Researcher: The target is an (S)-ureidoglycine aminohydrolase cupin domain-containing protein from Actinomycetota. Residues are numbered sequentially along each chain.
Target sequence: MSTEQTVLDAEALDAGYKPFLVEGAETGELSELIGRAGVRAGVFRVQPREYPDRTPVPYLFETDEYIWVIEGEVHIESKTGQRTVLRAGDSAYFRQGSESTWTFHAPFRKFSVEIETEEAGA
Starting nanobody, the binder: EVQLVESGGGLVQAGESLRLSCAASGSTDDGFSAGWYRQPPGKQREGVAAINSNDGTDYAESVKGRFAISKANAKNTVYLQMNSLRPEDTAVYYCKVYLGKPRYWGQGTQVTVSS

Predicted starting complex, target first:
Amino acid sequence: MSTEQTVLDAEALDAGYKPFLVEGAETGELSELIGRAGVRAGVFRVQPREYPDRTPVPYLFETDEYIWVIEGEVHIESKTGQRTVLRAGDSAYFRQGSESTWTFHAPFRKFSVEIETEEAGA
Amino acid sequence: EVQLVESGGGLVQAGESLRLSCAASGSTDDGFSAGWYRQPPGKQREGVAAINSNDGTDYAESVKGRFAISKANAKNTVYLQMNSLRPEDTAVYYCKVYLGKPRYWGQGTQVTVSS
């Protein structure tokens, strides 16, 4: 069984990145910590790739999500047209059910904690 | 759209074992993560076990040492081995598979543990 703690050092972080798919298309990669069922946490990244990184990605939050931007920036447009830019050092919270379009400016990295809520489970 | 099918539930006596399976239809996933949840009669759904894309695992305290989660990536399948079952483990058991953004619940499989 796992211990009461897990450390994701730089080498483990790099080795752990797996494709993150949105509706079948890779939009970035996620390197996960382990956590309780209902919680997913780790570092999400978008790297410069053959295709432009600045392609808008529609996203429906299926959980509450807290983020801290580690590197780069992302431009977010809400369903109502409200625009926000998050840059390295910024933190944000997104309530389950919110919809937005995300445009990443690679290289980009954020730490995220996704938490299943009773609103999702009910 | 991915569909999840749980199987392996049934009626057993306290102290016995069951093995649940959850198969995801859809694309291959070399690093998917998954969780098992349960909903006891008249209660909220609760998390039971999780396995991440790097095979790290975590368990609810009520099942630690008795249940074991595992997966077979090539089969898009996650398993829950349930040993030393107790009447309080009676619930509908659901799996959830994380294929990136899409998160799907299966329809559930009933586990009933009689004393």
Everything said here about binding is a prediction drawn from modelled complexes of the two proteins, not a measurement.

Trial 1 makes Thr57Ala + Gly100Tyr in the binder. What do the old residues touch, and does the binder then bind the target more or less avidly?

Modeller: Thr57 only grazes the target's Met1, Ser2 and Ile34, while Gly100 makes a hydrogen bond from its backbone to the target's Arg40. With both changes, the binder is predicted to bind far less avidly, so the start remains the current lead. The model finds no trustworthy placement for the variant, so its contacts can't be read. A likely reason is bulk: tyrosine puts a large ring where glycine has no side chain at all. The pair is not separated, though.

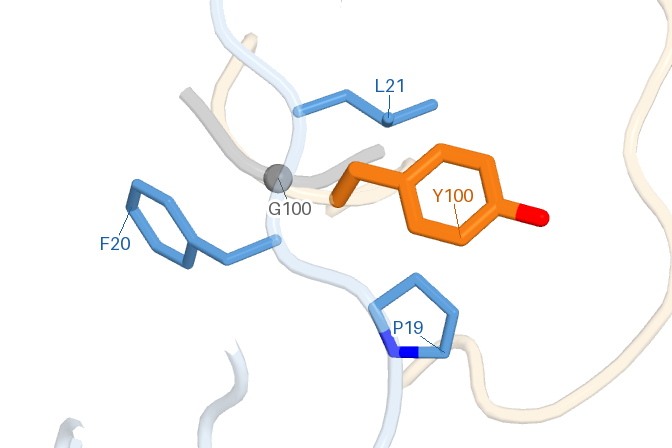
Close-up of Gly100Tyr, with the old side chain gray, the new one orange and the target's Pro19, Phe20 and Leu21 blue. Each close-up shows one of several predicted models, with close polar atoms joined by dashes; the text counts only contacts that most of the models share.

Researcher: Trial 2 is Gly31Asp + Gly56Tyr. In the current lead, Gly31 has no lasting contact with the target and Gly56 just brushes the target's Ile34. Is this a neutral change as far as binding goes?

Modeller: No, it's detrimental by the prediction, and plainly so. The lead is unchanged. Again no reliable pose emerges, so there are no new contacts to describe. Both glycines gain a side chain, one charged and one bulky, and either could disturb the fit; the trial can't say which.

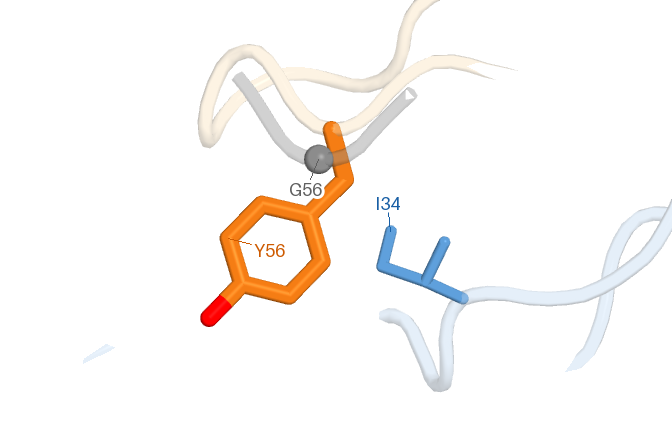
Close-up of Gly56Tyr beside the target's Ile34.

Researcher: Trial 3 is Asn54Asp + Leu99Pro. Asn54 rests against the target's Gly16, and Leu99 lightly touches the target's Leu21. In which direction does the pair push binding?

Modeller: Downward, and by a large margin in the prediction; the current lead stays. The model doesn't commit to a binding pose. Proline is rigid and could upset the shape of the loop around position 99, while aspartate brings a negative charge to position 54. How much each matters is unresolved.

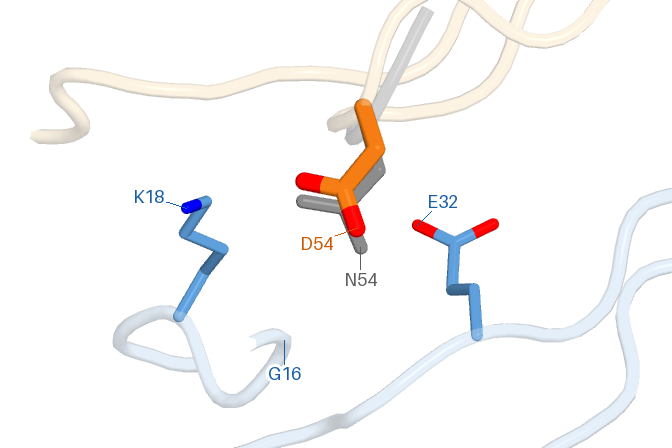
Close-up of Asn54Asp, laid onto the earlier design's pose, with the target's Gly16, Lys18 and Glu32.

Researcher: Trial 4 is Asn52Ile + Gly100Tyr. Asn52 lies against the target's Glu32 and Ile34, and Gly100 still has its backbone hydrogen bond to Arg40. Up, down, or flat: how does this variant affect binding?

Modeller: Down, and steeply, according to the model, so the lead holds. The variant's interface can't be placed with confidence. Isoleucine is nonpolar and a poor partner for the charged Glu32, but Gly100Tyr also accompanies the large fall in Trial 1, so the bulky tyrosine may be the common problem.

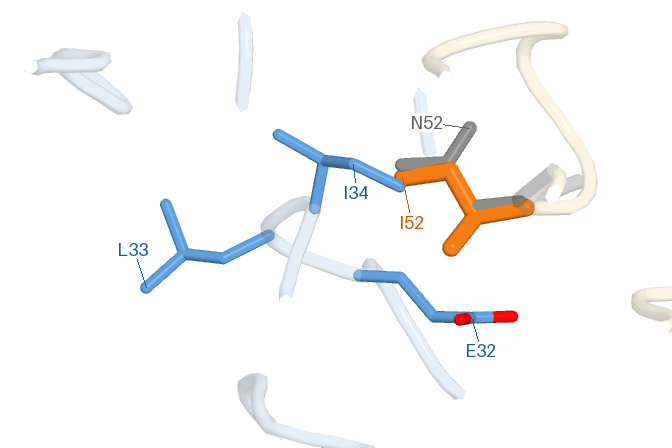
Close-up of Asn52Ile, laid onto the earlier design's pose, with the target's Glu32, Leu33 and Ile34.

Researcher: Trial 5 is a single change, Tyr98Glu. Tyr98 packs against the target's Arg40. What does the change do to the strength of the complex?

Modeller: It strengthens it, the prediction says, and this variant becomes the current lead. Glu98 still lies along Arg40 and now forms a salt bridge with it. There are costs: Glu98 sits near the target's Glu116, a like charge, and the binder's Ser33 loses its hydrogen bond to Glu32. Elsewhere, Lys64 gains contact with the target's Ser2. The opposite charges at 98 and Arg40 probably outweigh the losses.

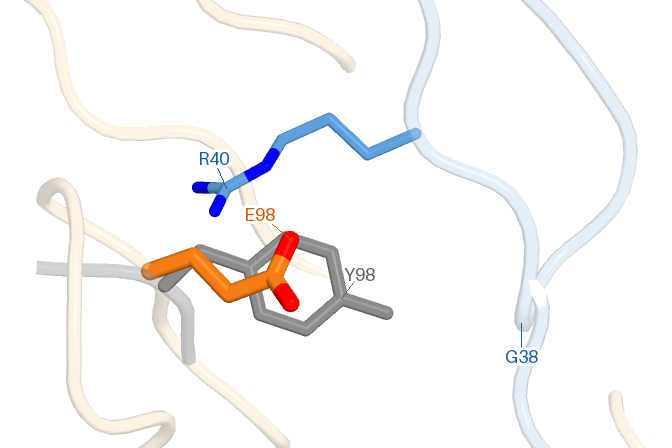
Close-up of Tyr98Glu with the target's Gly38 and Arg40.

Researcher: Trial 6 is Ser33Asn + Arg103Ser, made in that new lead. What is at stake, and does the binder bind more or less avidly afterwards?

Modeller: Ser33 now merely skims the target's Glu32. Arg103 does much more: it packs on the target's Glu62, makes a backbone hydrogen bond to it, and forms salt bridges with Glu62 and Glu116. With both changes the binder is expected to bind far less avidly, so the lead from Trial 5 stands. No dependable pose is found. Serine carries no charge to pair with those glutamates, which is the likelier cause, though Ser33Asn isn't ruled out.

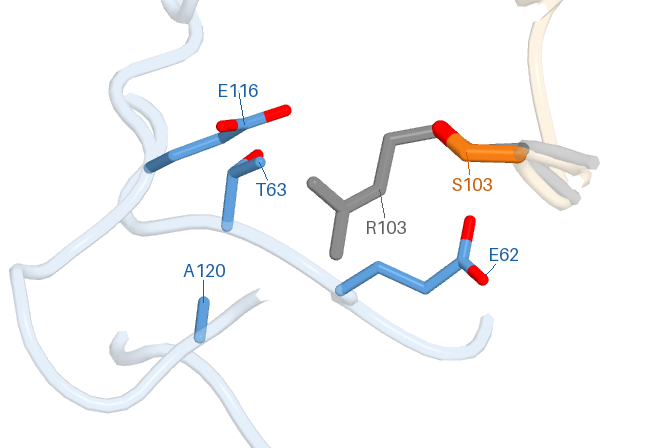
Close-up of Arg103Ser, laid onto the earlier design's pose, with the target's Glu62, Thr63, Glu116 and Ala120.

Researcher: Trial 7 is Ser53Tyr + Lys101Arg. Ser53 has slight contact with the target's Lys18 and Glu32. Lys101 packs on Phe20 and Tyr59, pairs backbone to backbone with Leu21 and Glu23, and forms salt bridges with Glu65 and Glu114, all on the target, with the like-charged Arg40 nearby. Is the pair neutral for binding?

Modeller: Yes, about neutral in the prediction, and it isn't carried forward. Tyr53 packs on Lys18 and makes a backbone hydrogen bond to Glu32. Arg101 covers Phe20, Val22 and Tyr59, keeps the Leu21 backbone pairing and the Glu65 salt bridge, and hydrogen-bonds to Tyr59 and to the backbone of Leu60. Against that, the contacts with Glu23 and Glu114 go, Arg101 nears the like-charged Lys110, and Asn54 loses a hydrogen bond to Lys18. Gains and losses seem to cancel.

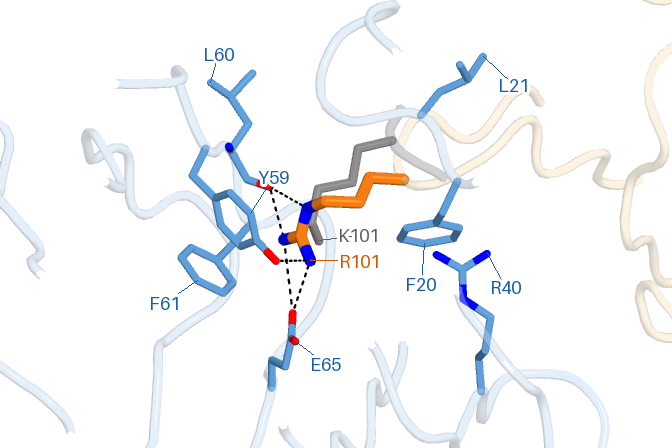
Close-up of Lys101Arg with the target's Phe20, Leu21, Arg40, Tyr59, Leu60, Phe61 and Glu65.

Researcher: Trial 8 is Gly31Asn + Lys101Arg, so Ser53 stays. Gly31 barely reaches the target's Lys18, and Lys101 has the contacts just described. In which direction does this push binding?

Modeller: Upward, by the prediction, and the variant becomes the current lead. Asn31 now packs on Lys18. Arg101 settles much as in Trial 7, against Phe20, Val22 and Tyr59, with the Leu60 backbone hydrogen bond and the Glu65 salt bridge. Since Arg101 came with no net gain there, the added polar contact from Asn31 may help, but Tyr53 could equally have been masking a benefit.

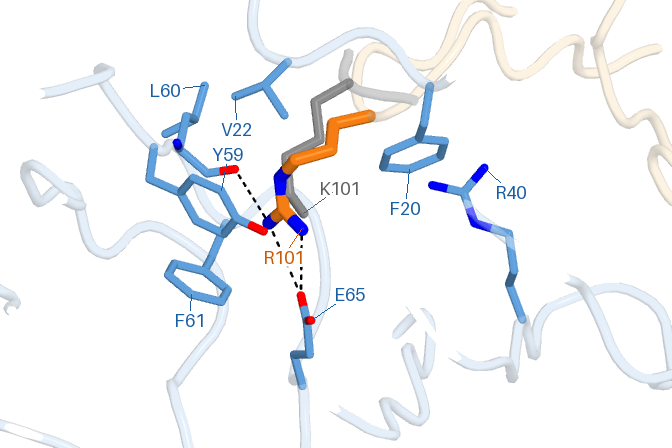
Close-up of Lys101Arg with the target's Phe20, Val22, Arg40, Tyr59, Leu60, Phe61 and Glu65.

Researcher: Trial 9 is Asn31Phe + Arg101Lys. That puts at risk Asn31's packing on the target's Lys18 and Arg101's hold on Phe20, Val22, Tyr59, Leu60 and Glu65. Up, down, or flat?

Modeller: Down, a long way, in the model's estimate; the lead from Trial 8 stays. Phe31 finds no steady partner on the target. Lys101 keeps Phe20, Tyr59 and the Leu21 pairing, regains Glu23 and a salt bridge with Glu114, but gives up Val22, Leu60 and Glu65 and again sits near Arg40. Asn54 also loses Gly16, while Lys64 and Leu99 gain hydrogen bonds to Ser2 and Leu21. A nonpolar ring probably suits the charged Lys18 less well than asparagine here, but the shares of blame are unknown.

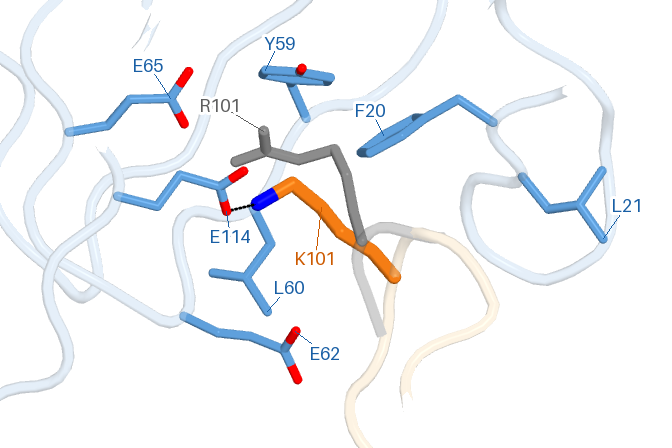
Close-up of Arg101Lys with the target's Phe20, Leu21, Tyr59, Leu60, Glu62, Glu65 and Glu114.

Researcher: Trial 10 is Glu98Leu + Pro102Ser. Glu98 packs on and salt-bridges the target's Arg40, but lies close to Glu32 and Glu116. Pro102 makes only passing contact with Leu21, Glu23, Gly24 and Glu62. What happens to the strength of the complex?

Modeller: The prediction has it strengthened, and this variant takes over as the current lead. Leu98 keeps its packing on Arg40 without the salt bridge, Ser102 just touches Glu62, and Ser33 recovers its hydrogen bond to Glu32. Removing a negative charge from beside two target glutamates may explain the gain, though the part played by Pro102Ser is not isolated.

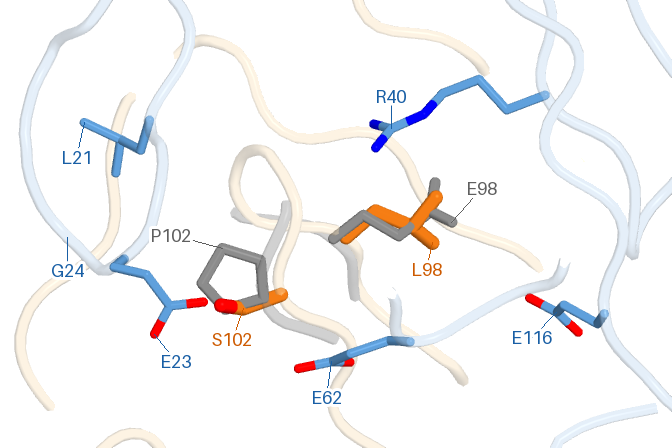
Close-up of Glu98Leu and Pro102Ser with the target's Leu21, Glu23, Gly24, Arg40, Glu62 and Glu116.

Researcher: Trial 11 changes one residue, Asn54Trp. Asn54 packs on the target's Gly16 and hydrogen-bonds to its backbone. Does the binder now bind more or less avidly?

Modeller: Less avidly, it's predicted, so the lead is kept. Trp54 loses Gly16 and makes only fleeting contact with Lys18 and Glu32. Asp58 gains a hydrogen bond to the backbone of Arg36, evidently not enough to compensate. The large ring of tryptophan is probably a poor stand-in for a compact, polar side chain here.

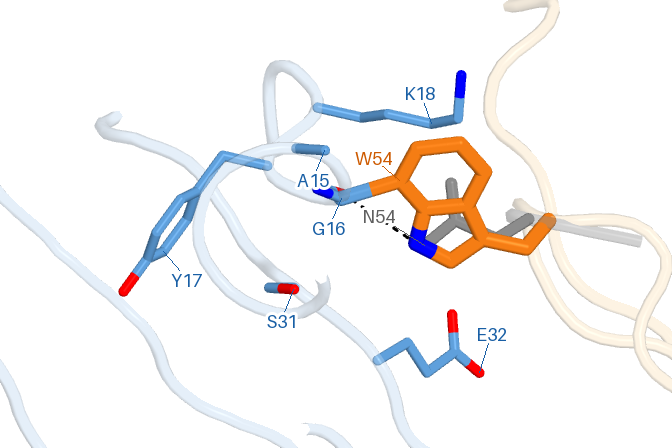
Close-up of Asn54Trp with the target's Ala15, Gly16, Tyr17, Lys18, Ser31 and Glu32.

Researcher: Trial 12 is also a lone change, Ser53Lys. Ser53 hydrogen-bonds to the target's Glu32 through both its backbone and its side chain. Is lysine neutral there?

Modeller: No, it's strongly detrimental in the prediction, and the lead doesn't move. The modelled pose is too uncertain to read. Lysine's charge might be expected to please Glu32, so the size of the drop isn't fully explained; the target's own Lys18, close by, may repel it.

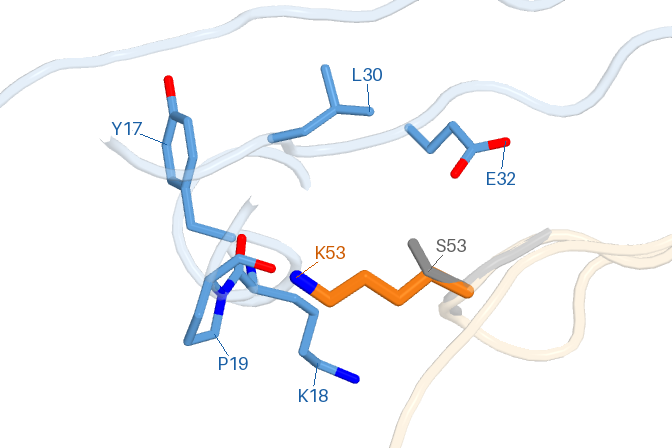
Close-up of Ser53Lys, laid onto the earlier design's pose, with the target's Tyr17, Lys18, Pro19, Leu30 and Glu32.

Researcher: Trial 13 is Asn31Trp + Arg101His. Asn31 packs on the target's Lys18; Arg101 still holds Phe20, Val22, Tyr59, Leu21, Leu60 and Glu65. Which way does binding go?

Modeller: Downward, in the prediction, and the lead stays. Trp31 covers Lys18 and Pro19, and His101 retains most of the arginine's contacts, even adding a hydrogen bond to Tyr59. What it lacks is the salt bridge with Glu65, plausibly because histidine is mostly uncharged at neutral pH. Contacts from Asp29 to Leu21, Ser33 to Glu32 and Asn52 to the backbone of Leu33 vanish too.

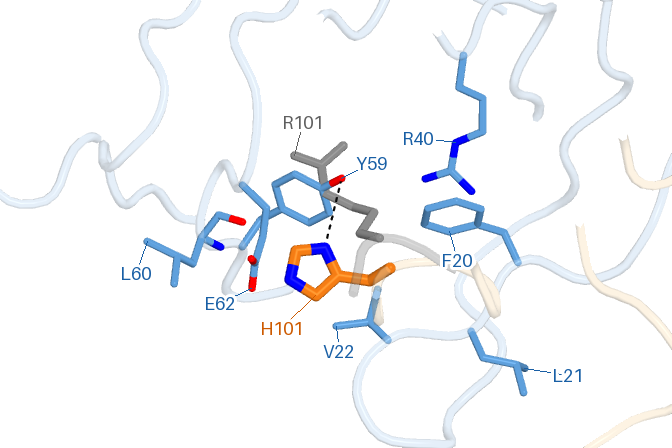
Close-up of Arg101His with the target's Phe20, Leu21, Val22, Arg40, Tyr59, Leu60 and Glu62.

Researcher: Trial 14 is Thr57Ser + Leu98Tyr, which restores the starting residue at 98. Thr57 scarcely meets the target's Thr3 and Ile34, and Leu98 packs on Arg40. Up, down, or flat?

Modeller: Down, the model predicts; no change of lead. Tyr98 packs on Arg40 and adds a hydrogen bond to Glu116, while Ser57 keeps only its faint contact with Ile34. Ser33 loses its hydrogen bond to Glu32, which may contribute, but the contacts don't clearly account for the result.

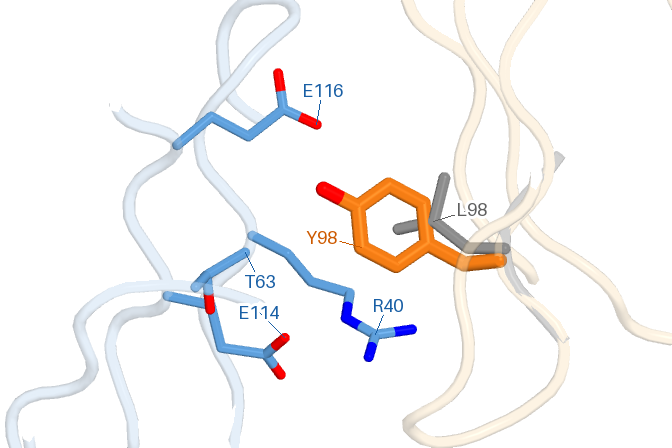
Close-up of Leu98Tyr with the target's Arg40, Thr63, Glu114 and Glu116.

Researcher: Trial 15 is Leu98Gln + Arg101Lys. The packing on the target's Arg40 is in play again, along with Arg101's contacts. What does the pair do to the strength of the complex?

Modeller: It weakens it, by prediction, and the lead remains. Gln98 still packs on Arg40. Lys101 keeps Phe20, Val22, Tyr59, Leu21 and the Glu65 salt bridge, but not the hydrogen bond to Leu60's backbone. Tyr37 and Ser53 pick up contacts with Gly38 and Lys18, while Asp29 loses Leu21 and Ser33 loses Glu32. Lysine keeps the charge yet has fewer polar groups than arginine, a possible reason for the loss.

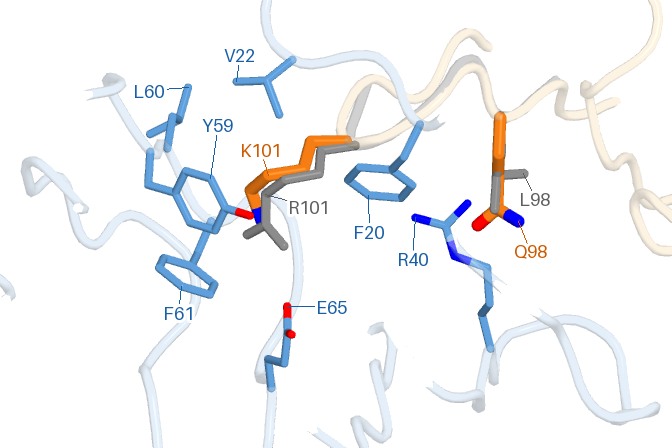
Close-up of Arg101Lys and Leu98Gln with the target's Phe20, Val22, Arg40, Tyr59, Leu60, Phe61 and Glu65.

Researcher: Trial 16 is Arg101Lys + Arg103Pro. Arg103 forms salt bridges with the target's Glu114 and Glu116, packs on Thr63 and makes a backbone hydrogen bond to Glu62, despite Arg40 nearby. More or less avid binding?

Modeller: Far less avid, the prediction suggests, and the lead is retained. No convincing pose is available. Proline has no charge to offer the two glutamates, and that is the probable main fault, since Arg101Lys comes with a smaller loss in Trial 15. The partners there differ, so this stays an inference.

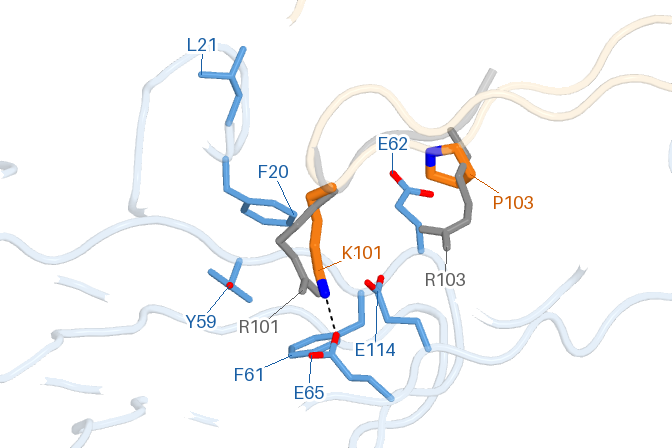
Close-up of Arg101Lys and Arg103Pro with the target's Phe20, Leu21, Tyr59, Phe61, Glu62, Glu65 and Glu114.

Researcher: Trial 17 is Ser33Leu + Leu98Phe. Ser33 hydrogen-bonds to the target's Glu32, and Leu98 packs on Arg40. Is this neutral?

Modeller: No, it's heavily detrimental as predicted, and the model gives no pose worth interpreting. Leucine at 33 can't hydrogen-bond to Glu32 through its side chain, a likely part of the loss; the effect of Leu98Phe can't be separated.

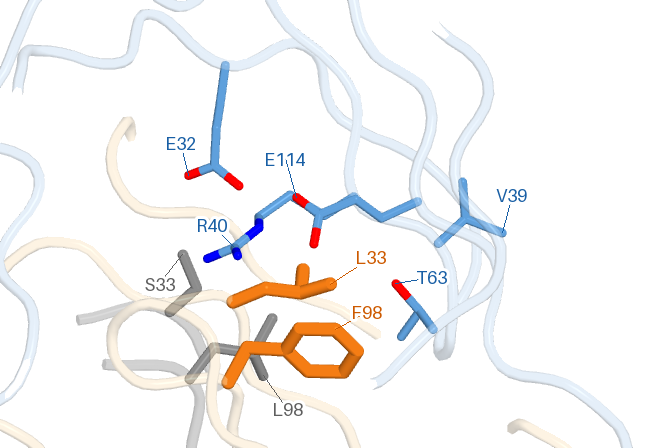
Close-up of Leu98Phe and Ser33Leu with the target's Glu32, Val39, Arg40, Thr63 and Glu114.

Researcher: Which design finishes best?

Modeller: The lead from Trial 10. It carries Gly31Asn, Tyr98Leu, Lys101Arg and Pro102Ser, and is predicted to bind much more strongly than the start.
Final binder sequence: EVQLVESGGGLVQAGESLRLSCAASGSTDDNFSAGWYRQPPGKQREGVAAINSNDGTDYAESVKGRFAISKANAKNTVYLQMNSLRPEDTAVYYCKVLLGRSRYWGQGTQVTVSS

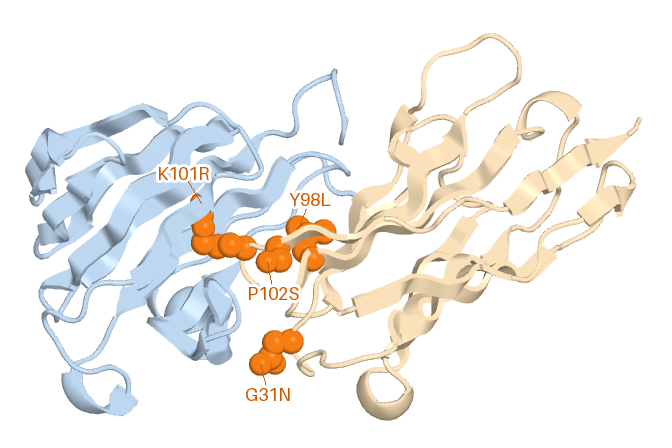
The whole final complex, with the target pale blue, the binder pale orange and the side chains that differ from the start shown as orange spheres.

Researcher: So what does this target want from a binder?

Modeller: The predictions favor positive charge facing the target's acidic patch. Arg103 reaches Glu114 and Glu116, and both replacements, serine and proline, come with large losses, though always beside another change. Lys96 also pairs with Glu116 but is untested. At 101, a long, positively charged side chain can lie over Phe20, Val22 and Tyr59 and still reach Glu65; arginine looks better than lysine or histidine, again only from paired changes.

Position 98 should pack on Arg40. Glutamate beats tyrosine there on its own, and leucine does better still alongside Pro102Ser; glutamine, tyrosine and phenylalanine all accompany losses when they replace leucine.

Around Gly16, Lys18 and Glu32, modest polar side chains are favored: Asn31, Ser33, Asn52, Ser53 and Asn54. The clearest warnings are the single changes, tryptophan at 54 and especially lysine at 53. Tyrosine at 53 seems tolerable, at least beside Lys101Arg. Aromatic residues at 31 and leucine at 33 also go with losses, in pairs. Finally, keep Gly100 small: tyrosine there accompanies a large predicted fall with two different partners.